# Designing a minibinder against GlpE

The target is the thiosulfate sulfurtransferase GlpE from Halieaceae.

Target sequence: MIVVETTEAVLSYKRISIDEAKALIDSGGATVGDVRAADAYLEGCIENAIHIQQETLDEFLASADRDKPLVIYCYHGNSSQGAANYFWEQGFEEVYSVDGGYEAWRLKY

Starting binder: QSREEERRELRRKLRAVRIMERMYEVIERDQEAQLEEAGEEGAEDIARELREVRIELRFYRRLKRELRAMLRALQ

Predicted complex (target, then binder):
């Protein structure tokens, strides 16, 4: 039953550290999305990350398993928060933004 | 390619561009909120990134207008 805009609920994406992201990714159940520019992605990315870009985003939204955890990262963890919020609005049940982004990731892993 | 195939391709492109526009609109809104919370510390980095997001938004909005014009020309 839809009574009122239930999207006003408090639930949203979550911010996680690079260590928490590593644990989620190593468990094997998470989809990883990279929202950086194409040249940055090509120079280096988290293993198996999907590049979120114009050519593929429509198909990703159409085919993705929205019940799987989705880990979104950018350069430093700022724009990935808004990107994570976007995917939460698209119905992804469990969405994370990685604090520190790829810059923190590449220095540790 | 036929006129119908050309229209289908343009509609597919337009849909993809509108999806990108919406994503950047959400990012812009979130970064505006981050900037309000940042105070003076960290604000410069967020503001710089917000300017970049706004550049992306202008690009996708222009491309959207161009694709709509191209579709109208194929009527």
């Amino acid at each position: 039953m839809i009574v009122v805009e239930t999207t006003e609920a408090v639930l949203s994406y979550k911010r996680i550290s690079i260590d928490e992201a590593k644990a989620l990714i190593d468990s094997g159940g998470a989809t990883v999305g990279d929202v950086r520019a194409a040249d940055a992605y090509l120079e280096g990315c988290i293993e198996n990350a999907i590049h979120i870009q114009q050519e593929t985003l429509d198909e990703f939204l159409a085919s993705a398993d929205r019940d799987k955890p989705l880990v979104i990262y950018c350069y430093h963890g700022n724009s990935s928060q808004g990107a994570a919020n976007y995917f939460w609005e698209q119905g992804f049940e469990e969405v994370y933004s990685v604090d520190g982004g790829y810059e923190a990731w590449r220095l540790k892993y | 390619q036929s006129r119908e195939e050309e229209r289908r391709e343009l509609r597919r492109k337009l849909r993809a561009v509108r999806i990108m526009e919406r994503m950047y609109e959400v990012i812009e809104r979130d970064q505006e909120a981050q900037l309000e919370e940042a105070g003076e510390e960290g604000a410069e980095d967020i503001a710089r990134e917000l300017r970049e997001v706004r550049i992306e938004l202008r690009f996708y909005r222009r491309l959207k207008r161009e694709l709509r014009a191209m579709l109208r020309a194929l009527q």

Every structure and binding outcome here is computed rather than measured.

## Around target Y86 and N78

Problem: Binder V26 rests against target N85 and Y86, while binder I46 grazes target N78. Does V26→A + I46→N improve or worsen binding?

Solution: It greatly worsens predicted binding. A26 reaches only Y86, binder R22 loses Y86, and N46 still grazes N78. Alanine may cover too little surface, though either mutation could be responsible.

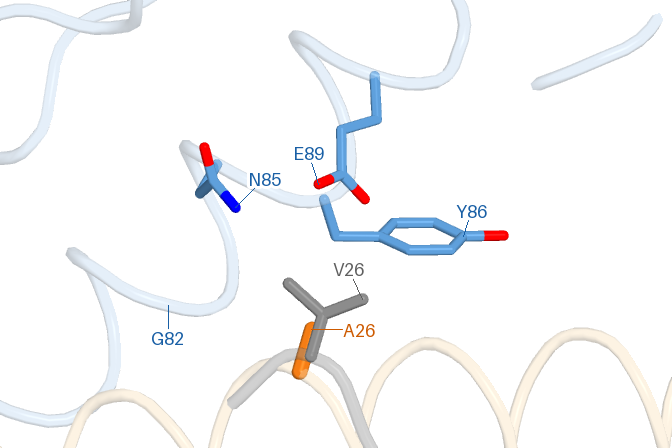
V26→A beside target G82, N85, Y86 and E89, with old side chains gray, new ones orange and target residues blue in all close-ups. Each close-up shows one of several predicted models, with close polar atoms joined by dashes; the text counts only contacts that most of the models share.

Problem: Binder E49 hydrogen-bonds to target N78, and binder Y60 touches target Q54. Does E49→H + Y60→V make the binder bind better?

Solution: No, predicted binding is far worse, with no reliable placement on the target. Losing the carboxylate, the ring or both may loosen the hold of the binder's second helix.

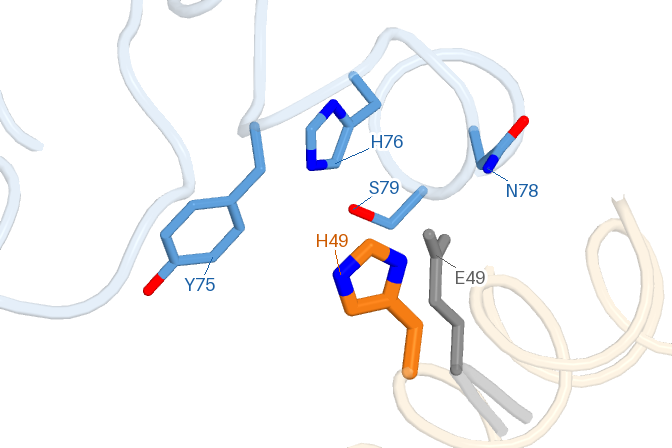
E49→H near target Y75, H76, N78 and S79.

## Along the binder's first helix

Problem: Binder I19 meets target L57, D58 and L61; binder I27 meets target S79, G82 and A83; binder D30 meets target Q81 and G82. Does I19→E + I27→F + D30→F bind more or less avidly than the best design so far?

Solution: Far less avidly, by prediction, and the binding mode is uncertain. Glutamate brings charge beside leucines and an aspartate, and the rings may crowd the target helix.

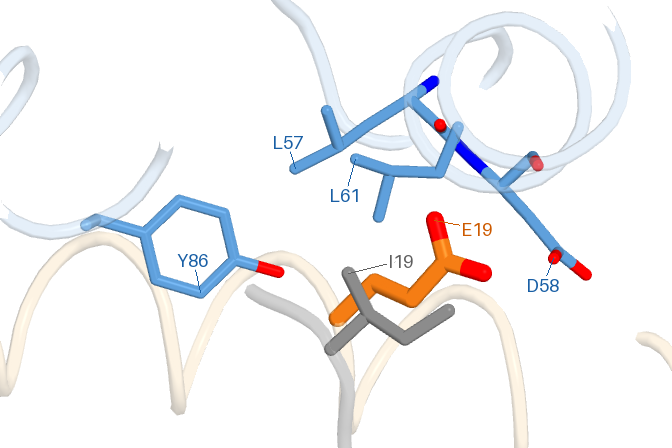
I19→E near target L57, D58, L61 and Y86, with the variant overlaid on the earlier pose.

Problem: Binder I19 lies against target L57, D58 and L61, and binder Q31 against target S79. Does I19→M + Q31→L leave binding unchanged?

Solution: No, predicted binding goes up, and both mutations carry forward. M19 keeps the same partners, while L31 shifts to N78. Binder V26 gains target G82, binder I46 settles against N78, and binder E49 hydrogen-bonds to S79. The helices may seat more closely, though neither mutation earns sole credit.

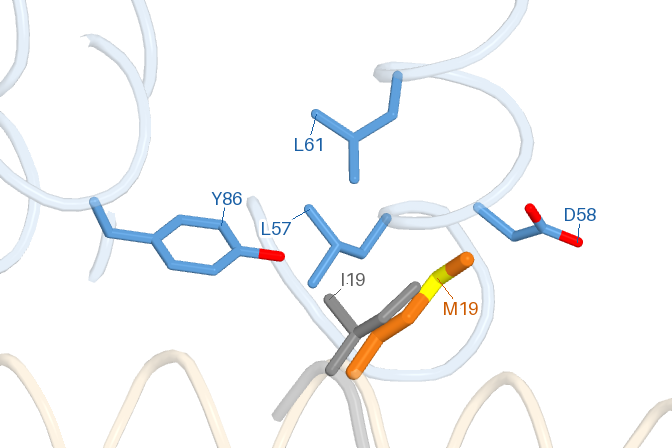
I19→M beside target L57, D58, L61 and Y86.

Problem: Binder M20 touches target Q53, Q54 and L57, binder I27 touches target S79, G82 and A83, and binder R48 skims target H76. Is M20→F + I27→M + R48→K tighter, looser or the same?

Solution: Much looser in the prediction, and the binder sits differently. F20 trades target L57 for I52, M27 reaches target V35, Y75 and S79, and K48 forms a salt bridge with target E43. The reshaped side chains may not fit the original arrangement.

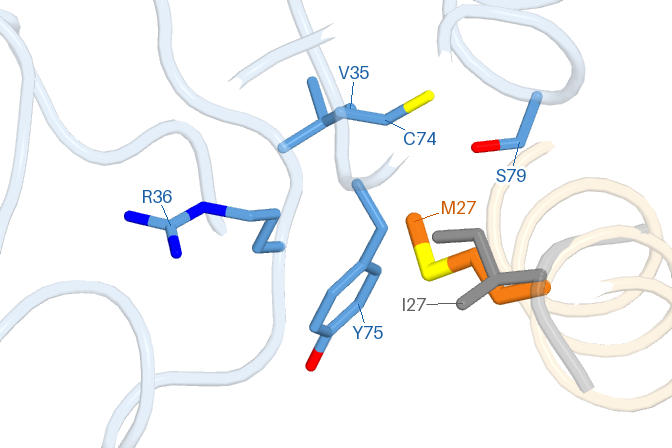
I27→M near target V35, R36, C74, Y75 and S79, with the old binder overlaid on the new pose.

Problem: Binder I27 covers target S79, G82 and A83, and binder L63 brushes target Q54. Does I27→T + L63→Q improve complementarity?

Solution: No, predicted binding worsens sharply. T27 keeps S79 and G82 and hydrogen-bonds to the A83 backbone, Q63 makes no lasting contact, and binder R22 gains a salt bridge to target E89. These polar gains probably cannot replace isoleucine's nonpolar bulk.

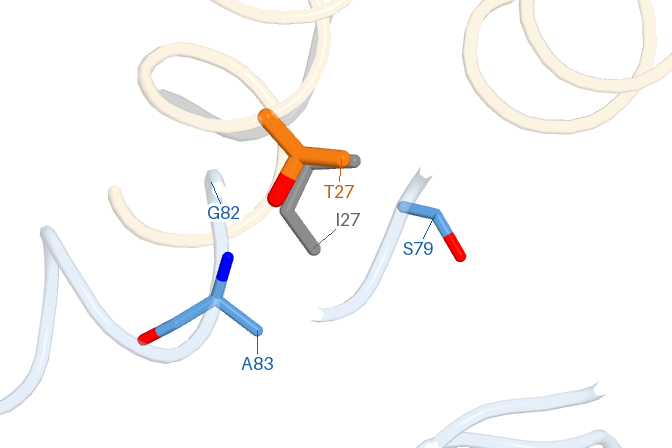
I27→T beside target S79, G82 and A83.

Problem: Binder M23 nestles against target I52, Y86 and F87, and binder Q34 hydrogen-bonds to the target N78 backbone. Does M23→I + Q34→H help or hurt?

Solution: It hurts predicted binding badly, leaving no dependable pose. Isoleucine may lack methionine's reach into this hydrophobic patch, and histidine may miss the backbone bond.

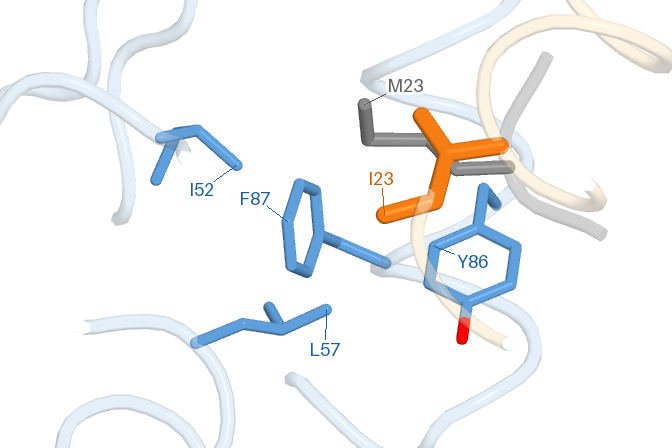
M23→I near target I52, L57, Y86 and F87.

## Target helix N78 to E89

Problem: Binder R22 only skims target Y86, as binder D45 does target N78. Does R22→N + D45→P bind better?

Solution: No, it is predicted to bind worse. N22 contacts Y86, but P45 has no stable partner and binder I46 loses N78. Proline may disturb the second helix.

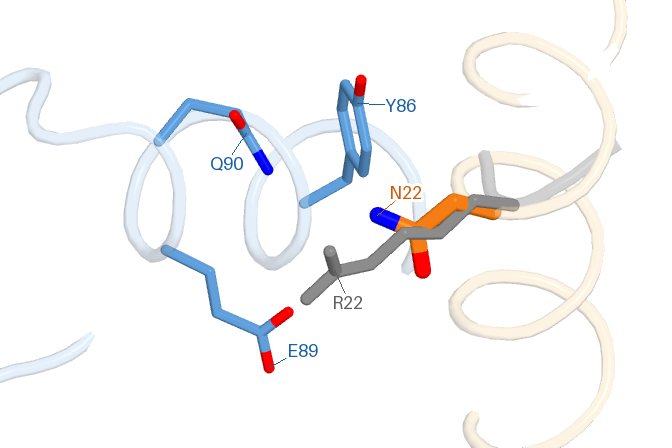
R22→N near target Y86, E89 and Q90.

Problem: Binder V26 touches target G82 and Y86, and binder L63 grazes target Q54. Does V26→R + L63→Y bind more or less avidly?

Solution: About equally, in the model, so neither mutation is kept. R26 meets N85 and Y86 and forms a salt bridge with target E89, while Y63 remains marginal. The salt bridge may only repay the cost of shedding water.

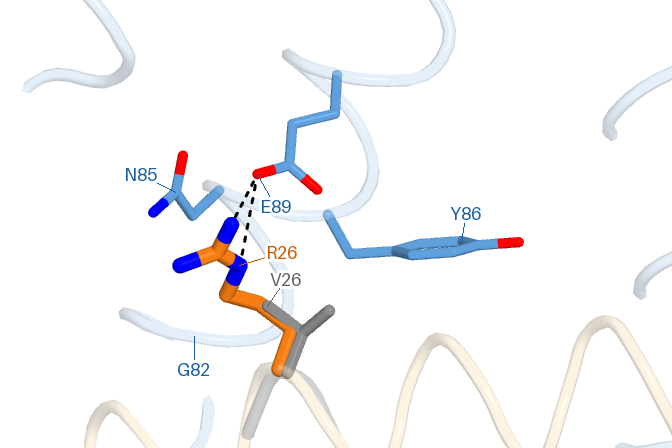
V26→R beside target G82, N85, Y86 and E89.

Problem: Binder I27 rests on target S79, G82 and A83, while binder E37 has no regular target partner. Does I27→L + E37→H leave binding unchanged?

Solution: No, predicted binding falls steeply. L27 loses S79, H37 finds no partner, and binder R15 loses its salt bridge to target D58. Leucine is the same size as isoleucine, so shape probably matters here.

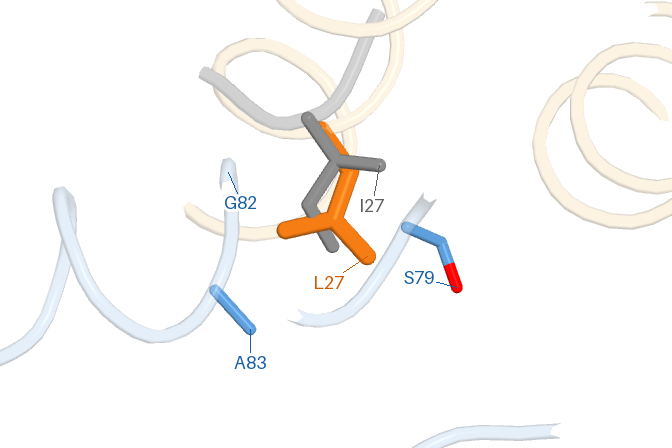
I27→L beside target S79, G82 and A83.

Problem: Binder V26 contacts target G82 and Y86, and binder E49 hydrogen-bonds to target N78 and S79. Is V26→F + E49→D tighter, looser or the same?

Solution: Tighter, by prediction, and both mutations join the best design so far. F26 spreads over target N85, Y86 and E89. D49 holds only N78, which binder I46 no longer contacts. The ring's broader coverage plausibly outweighs those losses, though it is not tested alone.

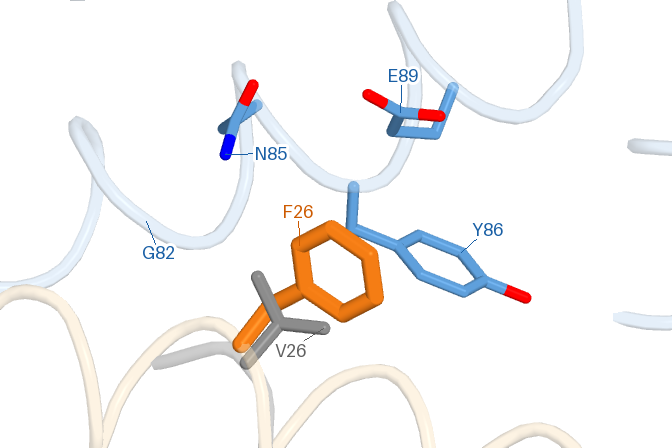
V26→F beside target G82, N85, Y86 and E89.

Problem: Binder R15 forms a salt bridge with target D58, binder I27 meets target S79, G82 and A83, and binder L31 meets target N78. Does R15→I + I27→L + L31→Y improve the fit?

Solution: No, predicted binding is far worse, and no convincing complex emerges. Isoleucine cannot make the salt bridge, L27 recurs from an earlier poor candidate, and tyrosine may crowd N78.

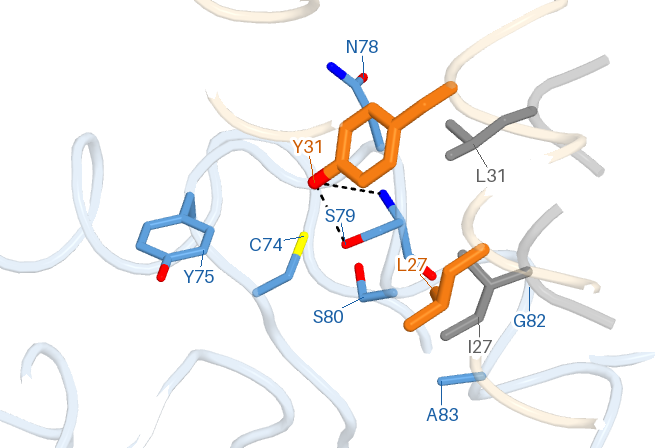
I27→L + L31→Y near target C74, Y75, N78, S79, S80, G82 and A83.

Problem: Binder M23 touches target I52, Y86 and F87, binder F26 covers target N85, Y86 and E89, and binder Q34 bonds to the target N78 backbone. Does M23→L + F26→N + Q34→L improve or worsen binding?

Solution: It worsens predicted binding greatly, with no trustworthy pose. Lost reach at 23, lost ring surface at 26 and a lost hydrogen bond at 34 could each contribute.

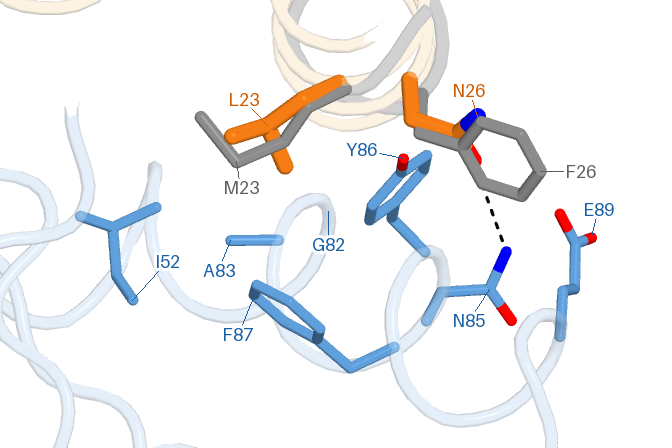
F26→N + M23→L near target I52, G82, A83, N85, Y86, F87 and E89.

Problem: Binder K13 has no consistent target contact, and binder F26 lies on target N85, Y86 and E89. Does K13→A + F26→W bind better?

Solution: No, it is predicted to bind worse. W26 keeps the same partners and A13 has none, so the contacts do not explain the drop.

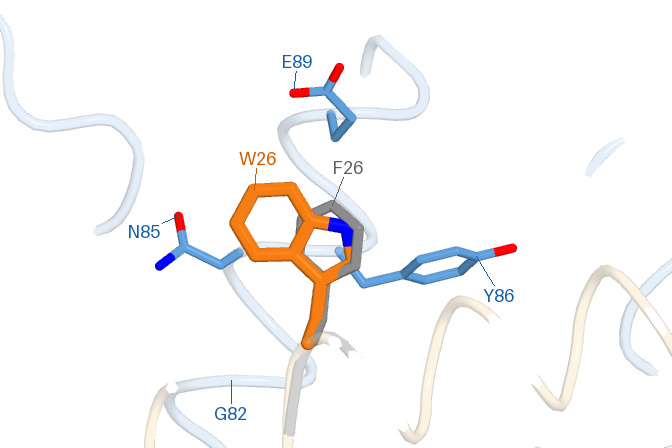
F26→W beside target G82, N85, Y86 and E89.

## Target L57, L61 and G82

Problem: Binder M19 meets target L57, D58 and L61, binder D30 meets target Q81 and G82, and binder F59 has no settled target partner. Does M19→L + D30→S + F59→H bind more or less avidly?

Solution: More avidly, by prediction, and all three mutations carry forward. L19 keeps the same neighbours, S30 hydrogen-bonds to the G82 backbone, H59 stays unengaged, and binder R15 adds close contact with D58. A small hydroxyl may suit the exposed backbone, but the credit cannot be divided.

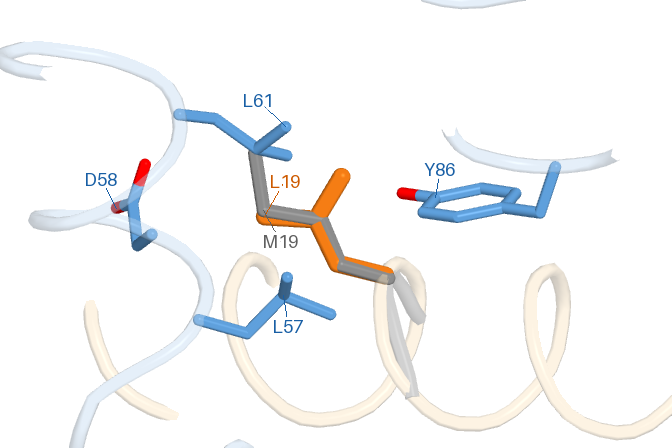
M19→L beside target L57, D58, L61 and Y86.

Problem: Binder S30 and Q34 hydrogen-bond to the target backbone at G82 and N78, respectively. Does S30→P + Q34→A leave binding unchanged?

Solution: No, predicted binding goes down. P30 merely brushes G82, A34 loses its hold, and binder V17 loses target Q54. The missing hydrogen bonds are a likely cause, and proline may also bend the helix.

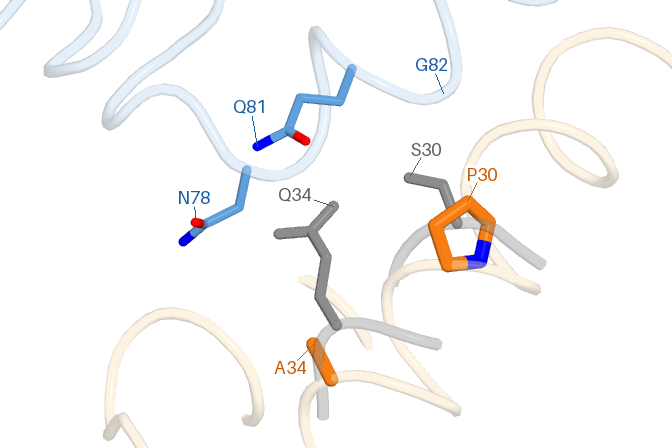
S30→P + Q34→A near target N78, Q81 and G82.

## What this target wants

The best design overall carries I19→L + V26→F + D30→S + Q31→L + E49→D + F59→H. It is predicted to bind far better than the start, with a confidently modelled interface.

Final binder: QSREEERRELRRKLRAVRLMERMYEFIERSLEAQLEEAGEEGAEDIARDLREVRIELRHYRRLKRELRAMLRALQ

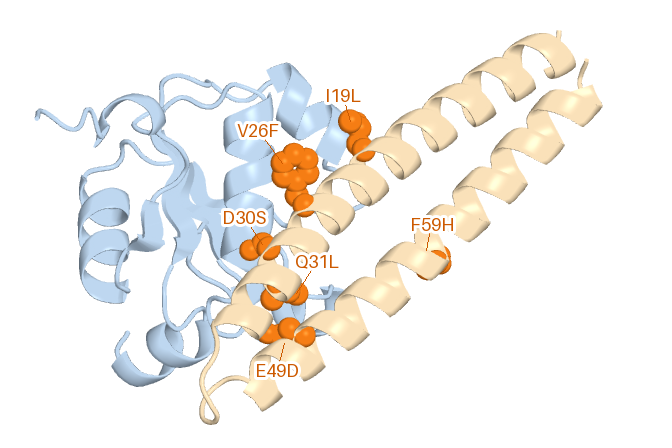
The final complex, with the target pale blue, the binder pale orange and side chains that differ from the start as orange spheres.

Because mutations come in groups, these preferences are inferences. The predictions favor a nonpolar stripe along the binder's first helix: leucine or methionine at 19 against target L57 and L61, methionine at 20 by target Q53, Q54 and L57, methionine at 23 against target I52, Y86 and F87, and phenylalanine at 26 over target Y86. Binder I27 suits target S79, G82 and A83, and every candidate replacing it fares far worse. Binder L31 adds contact with target N78.

Around that stripe, they favor polar partners on the binder: R15 for target D58, S30 and Q34 for the target backbone at G82 and N78, and an acidic residue at 49 for N78. Binder V17 and Y60 both rest against target Q54.

The predictions suggest avoiding charge at binder position 19, branched replacements at 23, small side chains or tryptophan at 26, prolines within the helices, and the loss of Q34's backbone bond.